Q: Which surface of the target does this antibody Fv cover?

A: A mostly helical patch on an SCP2 domain-containing protein from Actinomycetes, with an adjoining strand and loops. It mixes aromatic and aliphatic side chains with arginines and glutamates. Every structure and binding effect discussed here comes from calculation, and none from experiment.

Q: The target sequence is: MIFFSTDWAEAVRGAVDAGPDDALRATKLETYWGWIDQARADYGESWALGRCKPDGHTDYLLLRWERGHCVAATVTATPSEATYVLSADAQTWHDLLAGEDTGRIVMYRRLRLERGEVLSFFRIIYFFVESVAAIGRVPATLDA

The starting Fv is: VH: QITLKESGPTLVKPTQTLTLTCTFSGFSSDAHYLADSWIRQPPGKALEWLASILLEDLKAYNPSLKSRLTVTKDTSKNQVVLTMTNMDPVDTATYYCARGLIDYFFYWGQGTLVTVSS VL: DIQMTQSPSSLSTSVGDRVTITCRASQDINNELAWYQQKPGKAPKLLIYDATSLQSGVASRFSGSGSGTDFTFTISSLQPEDVATYFCQQAFEPPATFGQGTKLEIK

Co-folded model of the target and the binder:
Amino acid sequence: MIFFSTDWAEAVRGAVDAGPDDALRATKLETYWGWIDQARADYGESWALGRCKPDGHTDYLLLRWERGHCVAATVTATPSEATYVLSADAQTWHDLLAGEDTGRIVMYRRLRLERGEVLSFFRIIYFFVESVAAIGRVPATLDA
Amino acid sequence: QITLKESGPTLVKPTQTLTLTCTFSGFSSDAHYLADSWIRQPPGKALEWLASILLEDLKAYNPSLKSRLTVTKDTSKNQVVLTMTNMDPVDTATYYCARGLIDYFFYWGQGTLVTVSS
Amino acid sequence: DIQMTQSPSSLSTSVGDRVTITCRASQDINNELAWYQQKPGKAPKLLIYDATSLQSGVASRFSGSGSGTDFTFTISSLQPEDVATYFCQQAFEPPATFGQGTKLEIK
Repeated sequence: MIFFSTDWAEAVRGAVDAGPDDALRATKLETYWGWIDQARADYGESWALGRCKPDGHTDYLLLRWERGHCVAATVTATPSEATYVLSADAQTWHDLLAGEDTGRIVMYRRLRLERGEVLSFFRIIYFFVESVAAIGRVPATLDA
Repeated sequence: QITLKESGPTLVKPTQTLTLTCTFSGFSSDAHYLADSWIRQPPGKALEWLASILLEDLKAYNPSLKSRLTVTKDTSKNQVVLTMTNMDPVDTATYYCARGLIDYFFYWGQGTLVTVSS
Repeated sequence: DIQMTQSPSSLSTSVGDRVTITCRASQDINNELAWYQQKPGKAPKLLIYDATSLQSGVASRFSGSGSGTDFTFTISSLQPEDVATYFCQQAFEPPATFGQGTKLEIK
């Protein structure tokens, strides 16, 4: 699937909505997943994740949550009215797809919060981090 | 009742290793996303960030001091420990622990003055 | 490292006056700036984060503004309990760096 294509976005929606499988859950303590499950349970906000391309344009993966389910994933030219808007350069997206630790990418500001209330965002940070990690596990071709 | 309490020696000789412990209390379900930090203030000078830790394994250090600093966290004890090697009189400062986001310091301990002298 | 320059270094004014303190970052830090109050012998207290967001429990006479490199902290009407040193701090990237402070006194 071509990175930031409609087919890729739908695969992302499915992967993010499915959440971690049993093998992934076994890699962390139950309390970690408990925090994530609690943050997700009634989650109804939206995220716009920007890819800043070398030509200066940015496109966005827009994810929408309803009652703890990722119900839509679309590619847009604008962040729309997303609750949280984040952006990253092309190298950061490449590193994410190559398996770089998503927690470090987010916490060291490589995927940077551009819009949204910072304290509210960090309250759900591990739910966000694991969702982005799920994006990174969806197969994609970077040359589009 | 949110509290942060620094503990450790108040007098250290040059070349010795300083070990400071911060004990947190009154934080319940929101502690998991908060990072813990050490920040010092030399007398009459600006605050200087030393180190931060999240989830016992994500650590960051001030690059100018990285070779001398170690931060660890024991979540079961609600404690964060700073170790600073090869102390020098210029390291005399009030040492604070803080809890917040990485790079925002929402809650501070009262601080402990550490004097480095012979 | 991002350097933070505060102005003025000290300020003496009257109860009820409007107080303005400025902070300049050595590079664009978006809105990622905090303001702290530190009373003598006490730890710093966070007043404002993200340049304009008031921390819970902080009086509404305190406010912040600015983005990019130039930031302003304001006390709309100075109260006696506001005697303190005030610091800015950039939260844009490690290492976190602080201004040298502004000592505020009552005439």

How do we refer to positions?

A: H: and L: mark the binder's heavy and light chains, and residues without a prefix belong to the target. Numbering runs sequentially along each chain, not by an antibody scheme. Each round modifies the template, meaning the best design so far, and is compared with it.

Q: The first round changes H:Tyr33 to Phe and H:Leu58 to Ile. What happens?

A: H:Tyr33, in CDR-H1, rests against Phe122 and Arg123, while H:Leu58, in CDR-H2, only grazes Arg104 and Met107. The pair is predicted to be neutral, so the template stays. The phenylalanine keeps both partners and adds Leu119, which H:Phe106 loses. The isoleucine settles against Gly103, Arg104 and Met107. The tyrosine hydroxyl appears dispensable.

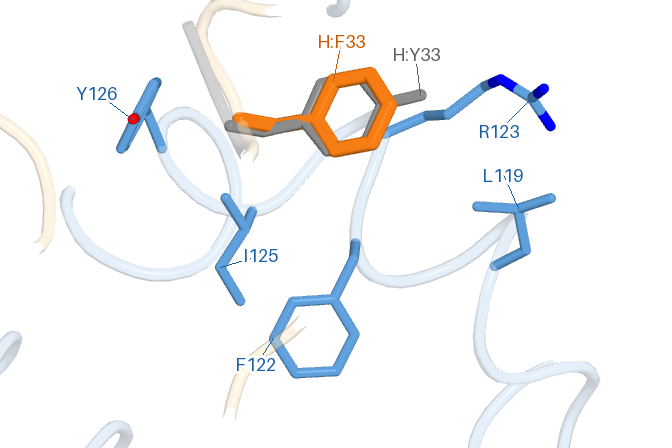
H:Tyr33 to Phe, with the old side chain gray, the new one orange, and target residues including Leu119, Phe122 and Arg123 blue. Here and below, any dashes link polar atoms that lie close in one sampled model; the text goes by what most predictions agree on, which may be fewer bonds.

Q: What about L:Asp50 to Tyr?

A: This CDR-L2 aspartate just brushes Val118. The calculation shows no clear preference, and the substitution is set aside. The new ring lies against Val118, but H:Leu101 loses its contact there, so one nonpolar contact may simply replace another.

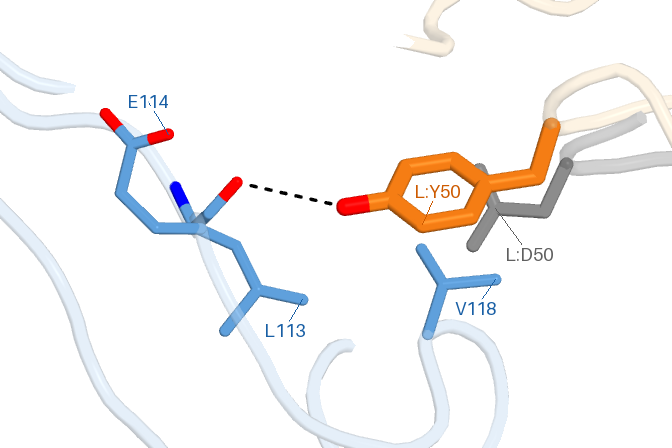
L:Asp50 to Tyr, beside Leu113, Glu114 and Val118.

Q: And H:Tyr33 to Phe together with L:Ala91 to Thr?

A: H:Tyr33 contacts Phe122 and Arg123, and L:Ala91, in CDR-L3, has a backbone hydrogen bond with Arg109. This combination is predicted to weaken binding and is dropped. That bond survives and H:Tyr104 reaches Val118, but L:Glu32 loses its salt bridge to Arg112. The phenylalanine behaves as in the earlier neutral pair, so suspicion falls on the threonine, whose branched side chain may crowd its neighbors.

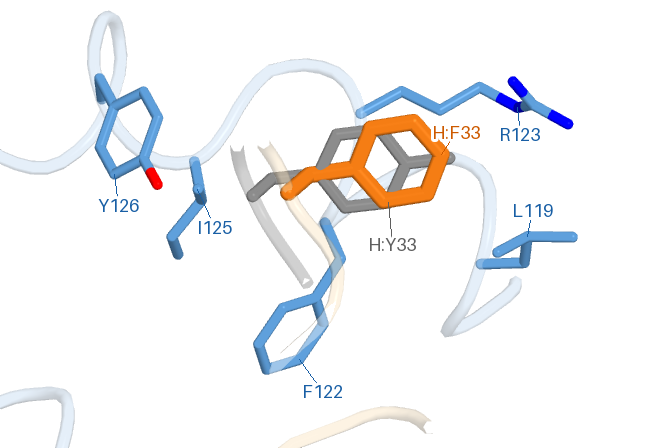
H:Tyr33 to Phe, among Leu119, Phe122, Arg123 and Tyr126.

Q: How does L:Phe92 to Ile fare?

A: L:Phe92, also in CDR-L3, lies along Arg112 and shares a backbone hydrogen bond with it. The change is computed to be neutral and is not kept. Isoleucine still touches Arg112, but the backbone bond moves to Arg109, and the bridge from L:Glu32 to Arg112 disappears. A ring seems optional here.

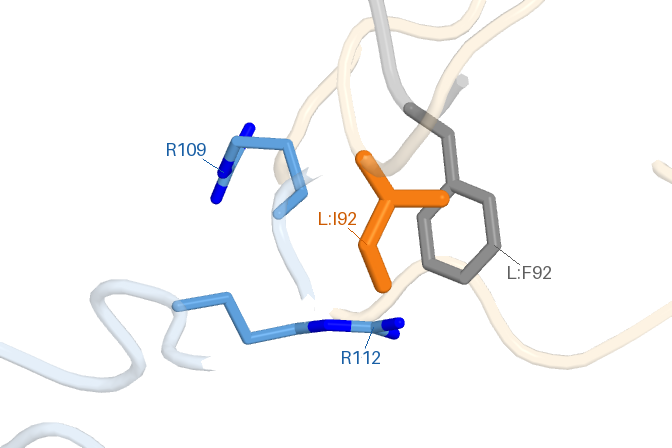
L:Phe92 to Ile, with Arg109 and Arg112.

Q: And L:Phe92 to Tyr?

A: Starting from the same contacts with Arg112, predicted binding is essentially unchanged, and the template stands. Tyrosine preserves those contacts and adds a backbone hydrogen bond with Arg109. The contacts do not explain why that addition brings no benefit.

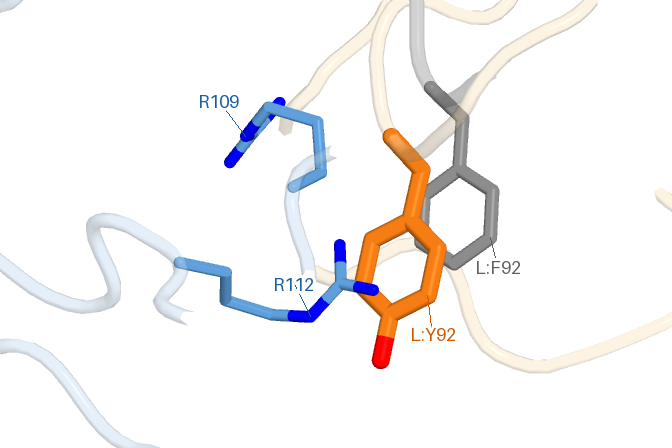
L:Phe92 to Tyr, next to Arg109 and Arg112.

Q: What comes of H:His32 to Asn with L:Glu93 to Asp?

A: H:His32, in CDR-H1, sits against Trp35 and Tyr126, with a backbone hydrogen bond to the latter. L:Glu93, in CDR-L3, has no lasting partner on the target. The pair is predicted to strengthen binding and becomes the template. Asparagine retains the histidine's contacts, and the aspartate forms a salt bridge with Arg112. The shorter acid may position its charge better, though either substitution could be responsible.

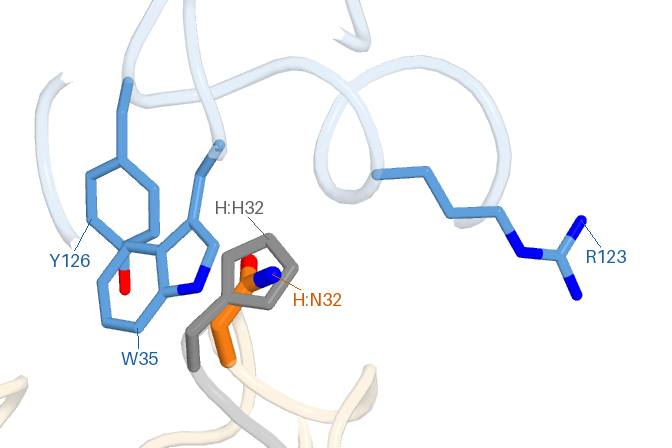
H:His32 to Asn, near Trp35, Arg123 and Tyr126.

Q: Suppose we change H:Asn32 to Trp and L:Asn30 to His?

A: H:Asn32 meets Trp35 and Tyr126, and L:Asn30, in CDR-L1, hydrogen bonds to Glu114. The result is expected to be a much weaker binder and is discarded. The binder shifts, the tryptophan touches both rings without the backbone bond to Tyr126, and the histidine hardly reaches Glu114. Added bulk and lost hydrogen bonds could both contribute.

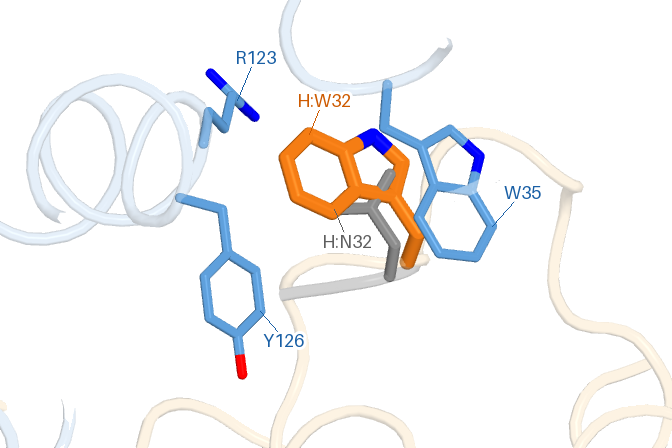
H:Asn32 to Trp, with Trp35, Arg123 and Tyr126.

Q: What about H:Leu101 to Pro plus L:Asp93 to Thr?

A: H:Leu101, in CDR-H3, covers Val118, Leu119 and Phe122, while L:Asp93 pairs with Arg112. This round is strongly disfavored by the calculation, so both residues stay. Proline gives up Val118 and threonine cannot form the salt bridge. New contacts elsewhere, including a bridge from H:Asp57 to Lys28, apparently fail to compensate. The missing charge or proline's constraint on the loop may be to blame.

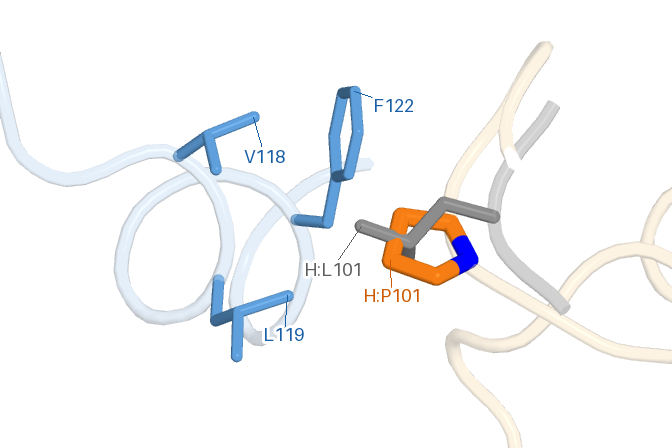
H:Leu101 to Pro, facing Val118, Leu119 and Phe122.

Q: And H:Tyr33 to Ile with L:Phe92 to Asp?

A: The tyrosine leans on Phe122 and Arg123, the phenylalanine on Arg112. Replacing both is predicted to be highly deleterious, and the template is unchanged. The binder cannot be placed reliably, so there are no new contacts to interpret. Removing both rings may cost too much packing.

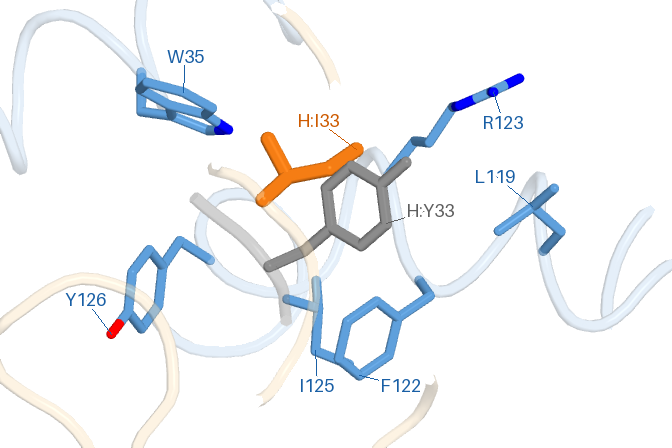
H:Tyr33 to Ile, shown with Trp35, Phe122, Arg123 and Tyr126.

Q: How about H:Tyr33 to Met with L:Asp50 to Leu?

A: H:Tyr33 has its usual partners, Phe122 and Arg123, and in this template L:Asp50 rests on Val118. The pair is computed to be very unfavorable and is rejected. The binder docks differently, with the methionine among Tyr32, Gly103, Met107, Tyr126 and Val129, and the leucine on Trp35. This suggests that the original fit is no longer supported, though neither substitution is isolated.

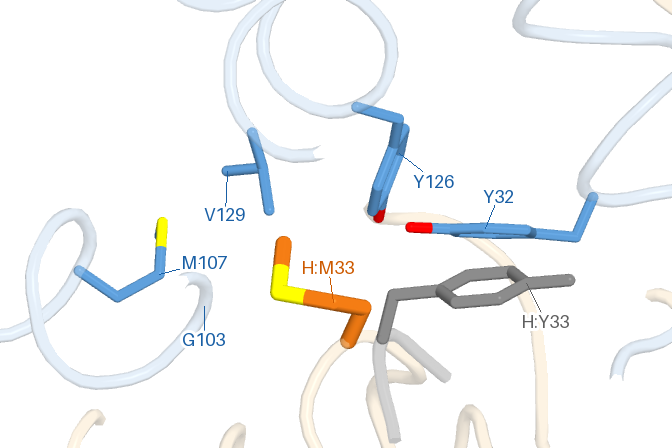
H:Tyr33 to Met, with the old binder overlaid on the new pose, near Tyr32, Met107 and Tyr126.

Q: What do H:Leu55 to Pro and H:Leu101 to Val do?

A: H:Leu55, in CDR-H2, touches Tyr32, Trp35 and Tyr126, and H:Leu101 touches Val118, Leu119 and Phe122. Together the substitutions are predicted to be beneficial, and both enter the template. Proline contacts Met107, while valine keeps Leu119 and Phe122. Nearby, H:Leu54 trades Tyr126 for Tyr108, H:Glu56 reaches Tyr126 and H:Leu58 meets Arg104, although H:Ala60 leaves Tyr108 and H:Asp103 loses a salt bridge to Arg109. Proline may reseat CDR-H2, but its share cannot be separated from valine's.

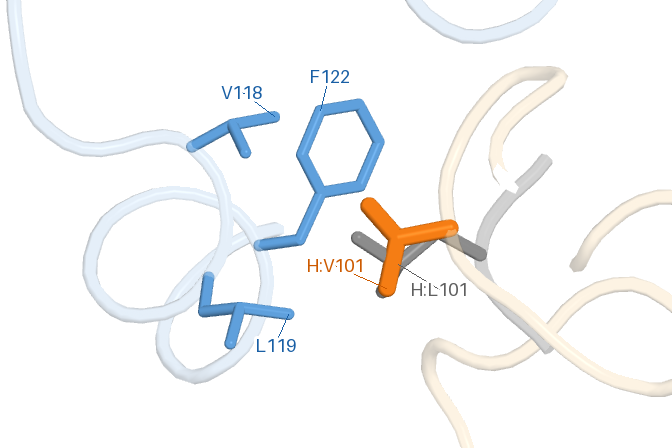
H:Leu101 to Val, beside Val118, Leu119 and Phe122.

Q: What is the effect of L:Tyr49 to Phe?

A: This framework tyrosine hydrogen bonds to Glu117 and lies against Val118 and Leu119. Removing its hydroxyl is predicted to weaken binding greatly, so tyrosine remains. The phenylalanine makes no persistent target contact, the binder shifts, and CDR-H2 loses packing against Arg104 and Tyr108. The hydrogen bond probably helps hold the whole Fv in position.

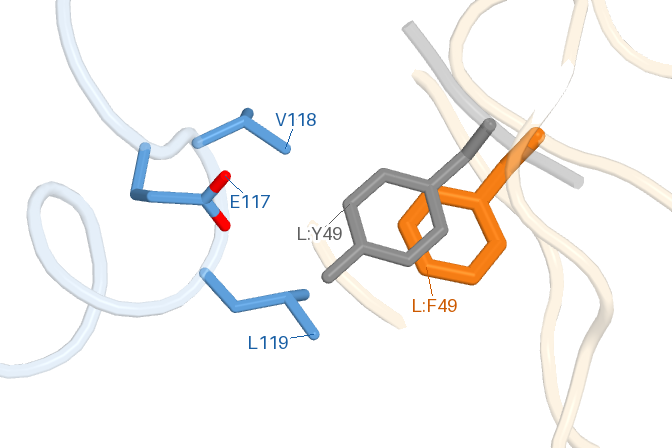
L:Tyr49 to Phe, with Glu117, Val118 and Leu119.

Q: And H:Tyr33 to Gly on its own?

A: The ring still sits on Phe122 and Arg123. Without it, the design is expected to be a far weaker binder and is not adopted. Glycine only skims the surface, and neighbors let go too: H:Asn32 stops packing against Tyr126, H:Leu54 against Tyr108 and H:Pro55 against Met107. This single substitution suggests that the large side chain supports the surrounding interface.

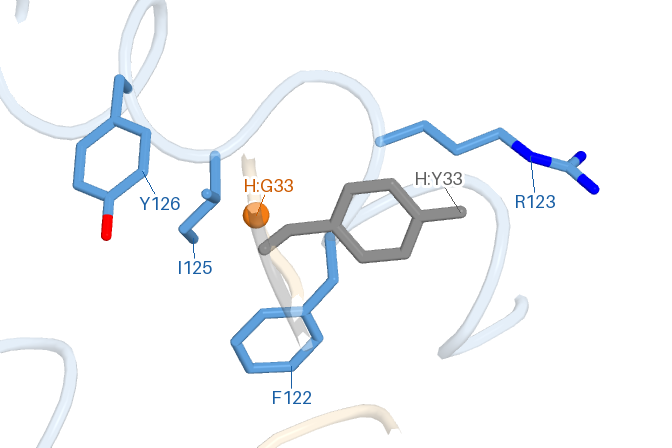
H:Tyr33 to Gly, near Phe122, Arg123, Ile125 and Tyr126.

Q: What about H:Tyr33 to Asp along with H:Leu54 to Asp?

A: These replace the ring on Phe122 and Arg123 and the CDR-H2 leucine on Tyr108. They are heavily disfavored by the calculation, and neither is kept. H:Asp33 still touches the ring's partners, H:Asp54 hydrogen bonds to Tyr126 and salt bridges form elsewhere, but H:Pro55 loses Met107. Stripping water from carboxylates on this largely nonpolar surface probably costs more than those bonds return.

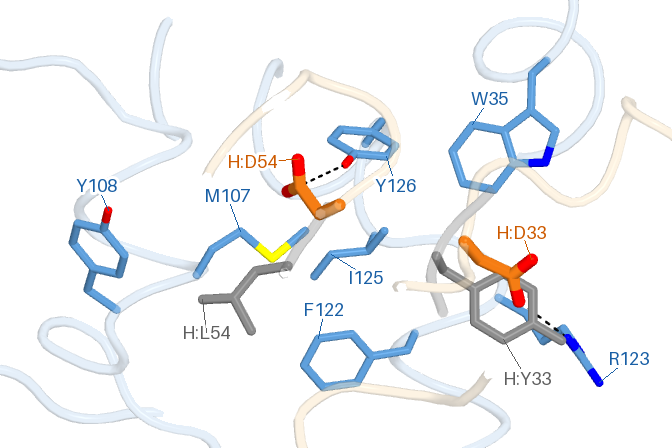
H:Tyr33 to Asp and H:Leu54 to Asp, with Met107, Tyr108, Phe122, Arg123 and Tyr126.

Q: How does H:Glu56 to Leu turn out?

A: This CDR-H2 glutamate touches Tyr126 and sits close to Asp101, another negative charge. Leucine is favored by the calculation and joins the template. It contacts Gly103, Met107 and Tyr126, and H:Pro55 now reaches Tyr126 too. The likely explanation is relief of charge repulsion combined with better nonpolar packing.

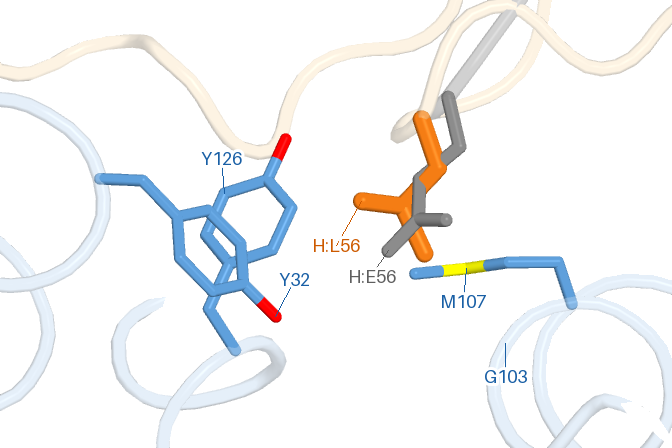
H:Glu56 to Leu, among Tyr32, Gly103, Met107 and Tyr126.

Q: And H:Ile102 to Leu with L:Phe92 to Tyr?

A: H:Ile102, in CDR-H3, contacts Arg109, Val118 and Phe122, and L:Phe92 engages Arg112. The round is predicted to be neutral, leaving the template as it is. Both replacements keep the same partners, although H:Tyr104 loses Val118. These sites seem to tolerate close chemical relatives.

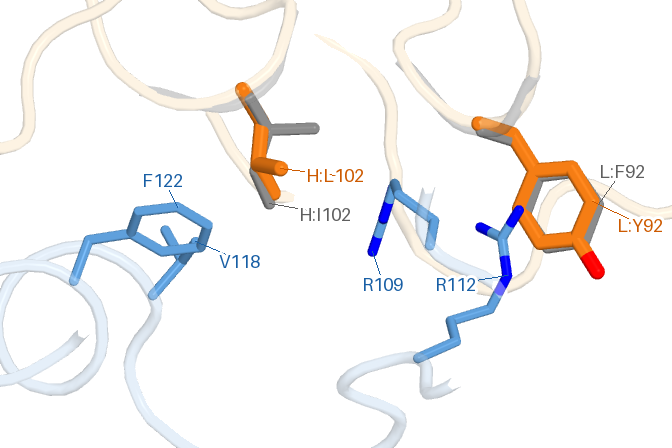
H:Ile102 to Leu and L:Phe92 to Tyr, with Arg109, Arg112, Val118 and Phe122.

Q: What happens with H:Leu58 to Ile and H:Phe106 to Leu?

A: H:Leu58 now lies across Arg104, Met107 and Tyr108, and H:Phe106, in CDR-H3, touches Leu119. Computed binding stays about the same, so neither is carried forward. Isoleucine adds Gly103, while the new leucine falls out of contact. H:Tyr33 gains a hydrogen bond to Arg123, H:Leu54 loses Tyr108 and H:Leu56 swaps some partners. Gains and losses may cancel.

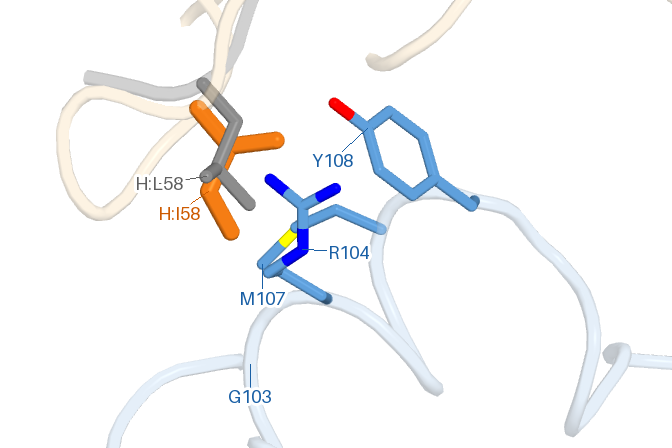
H:Leu58 to Ile, beside Gly103, Arg104, Met107 and Tyr108.

Q: Which design is best overall?

A: The one carrying H:His32 to Asn, H:Leu55 to Pro, H:Glu56 to Leu, H:Leu101 to Val and L:Glu93 to Asp. It is expected to be a much stronger binder than the starting Fv, and its interface is modelled with confidence.

Its sequence is: VH: QITLKESGPTLVKPTQTLTLTCTFSGFSSDANYLADSWIRQPPGKALEWLASILPLDLKAYNPSLKSRLTVTKDTSKNQVVLTMTNMDPVDTATYYCARGVIDYFFYWGQGTLVTVSS VL: DIQMTQSPSSLSTSVGDRVTITCRASQDINNELAWYQQKPGKAPKLLIYDATSLQSGVASRFSGSGSGTDFTFTISSLQPEDVATYFCQQAFDPPATFGQGTKLEIK

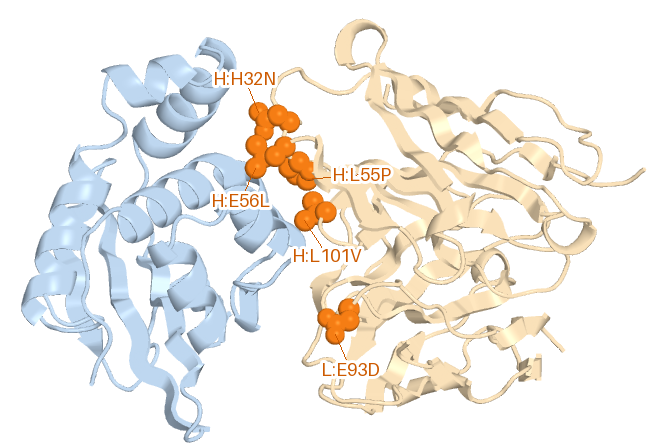
The whole final complex, target pale blue and binder pale orange, with side chains that differ from the start as orange spheres.

Q: So what does this target want from a binder?

A: The predictions favor nonpolar heavy-chain packing alongside polar light-chain anchors. They prefer an aromatic ring at H:33, tyrosine or apparently phenylalanine, against Phe122 and Arg123, with compact H:Asn32 beside Trp35 and Tyr126. H:Leu54, H:Pro55, H:Leu56 and H:Leu58 cover the area around Met107 and Tyr108, while aliphatic H:Val101 and H:Ile102 together cover Val118, Leu119 and Phe122.

On the light chain, the calculations favor the hydroxyl of L:Tyr49 for Glu117, acids at L:32 and L:93 facing the Arg109 and Arg112 patch, and backbone hydrogen bonds from L:91 and L:92.

They argue against glycine at H:33, phenylalanine at L:49 and glutamate at H:56 near Asp101. Less certainly, because the substitutions come in pairs, they also disfavor other nonaromatic residues at H:33, an acid at H:54, extra bulk at H:32 or L:91, and proline at H:101.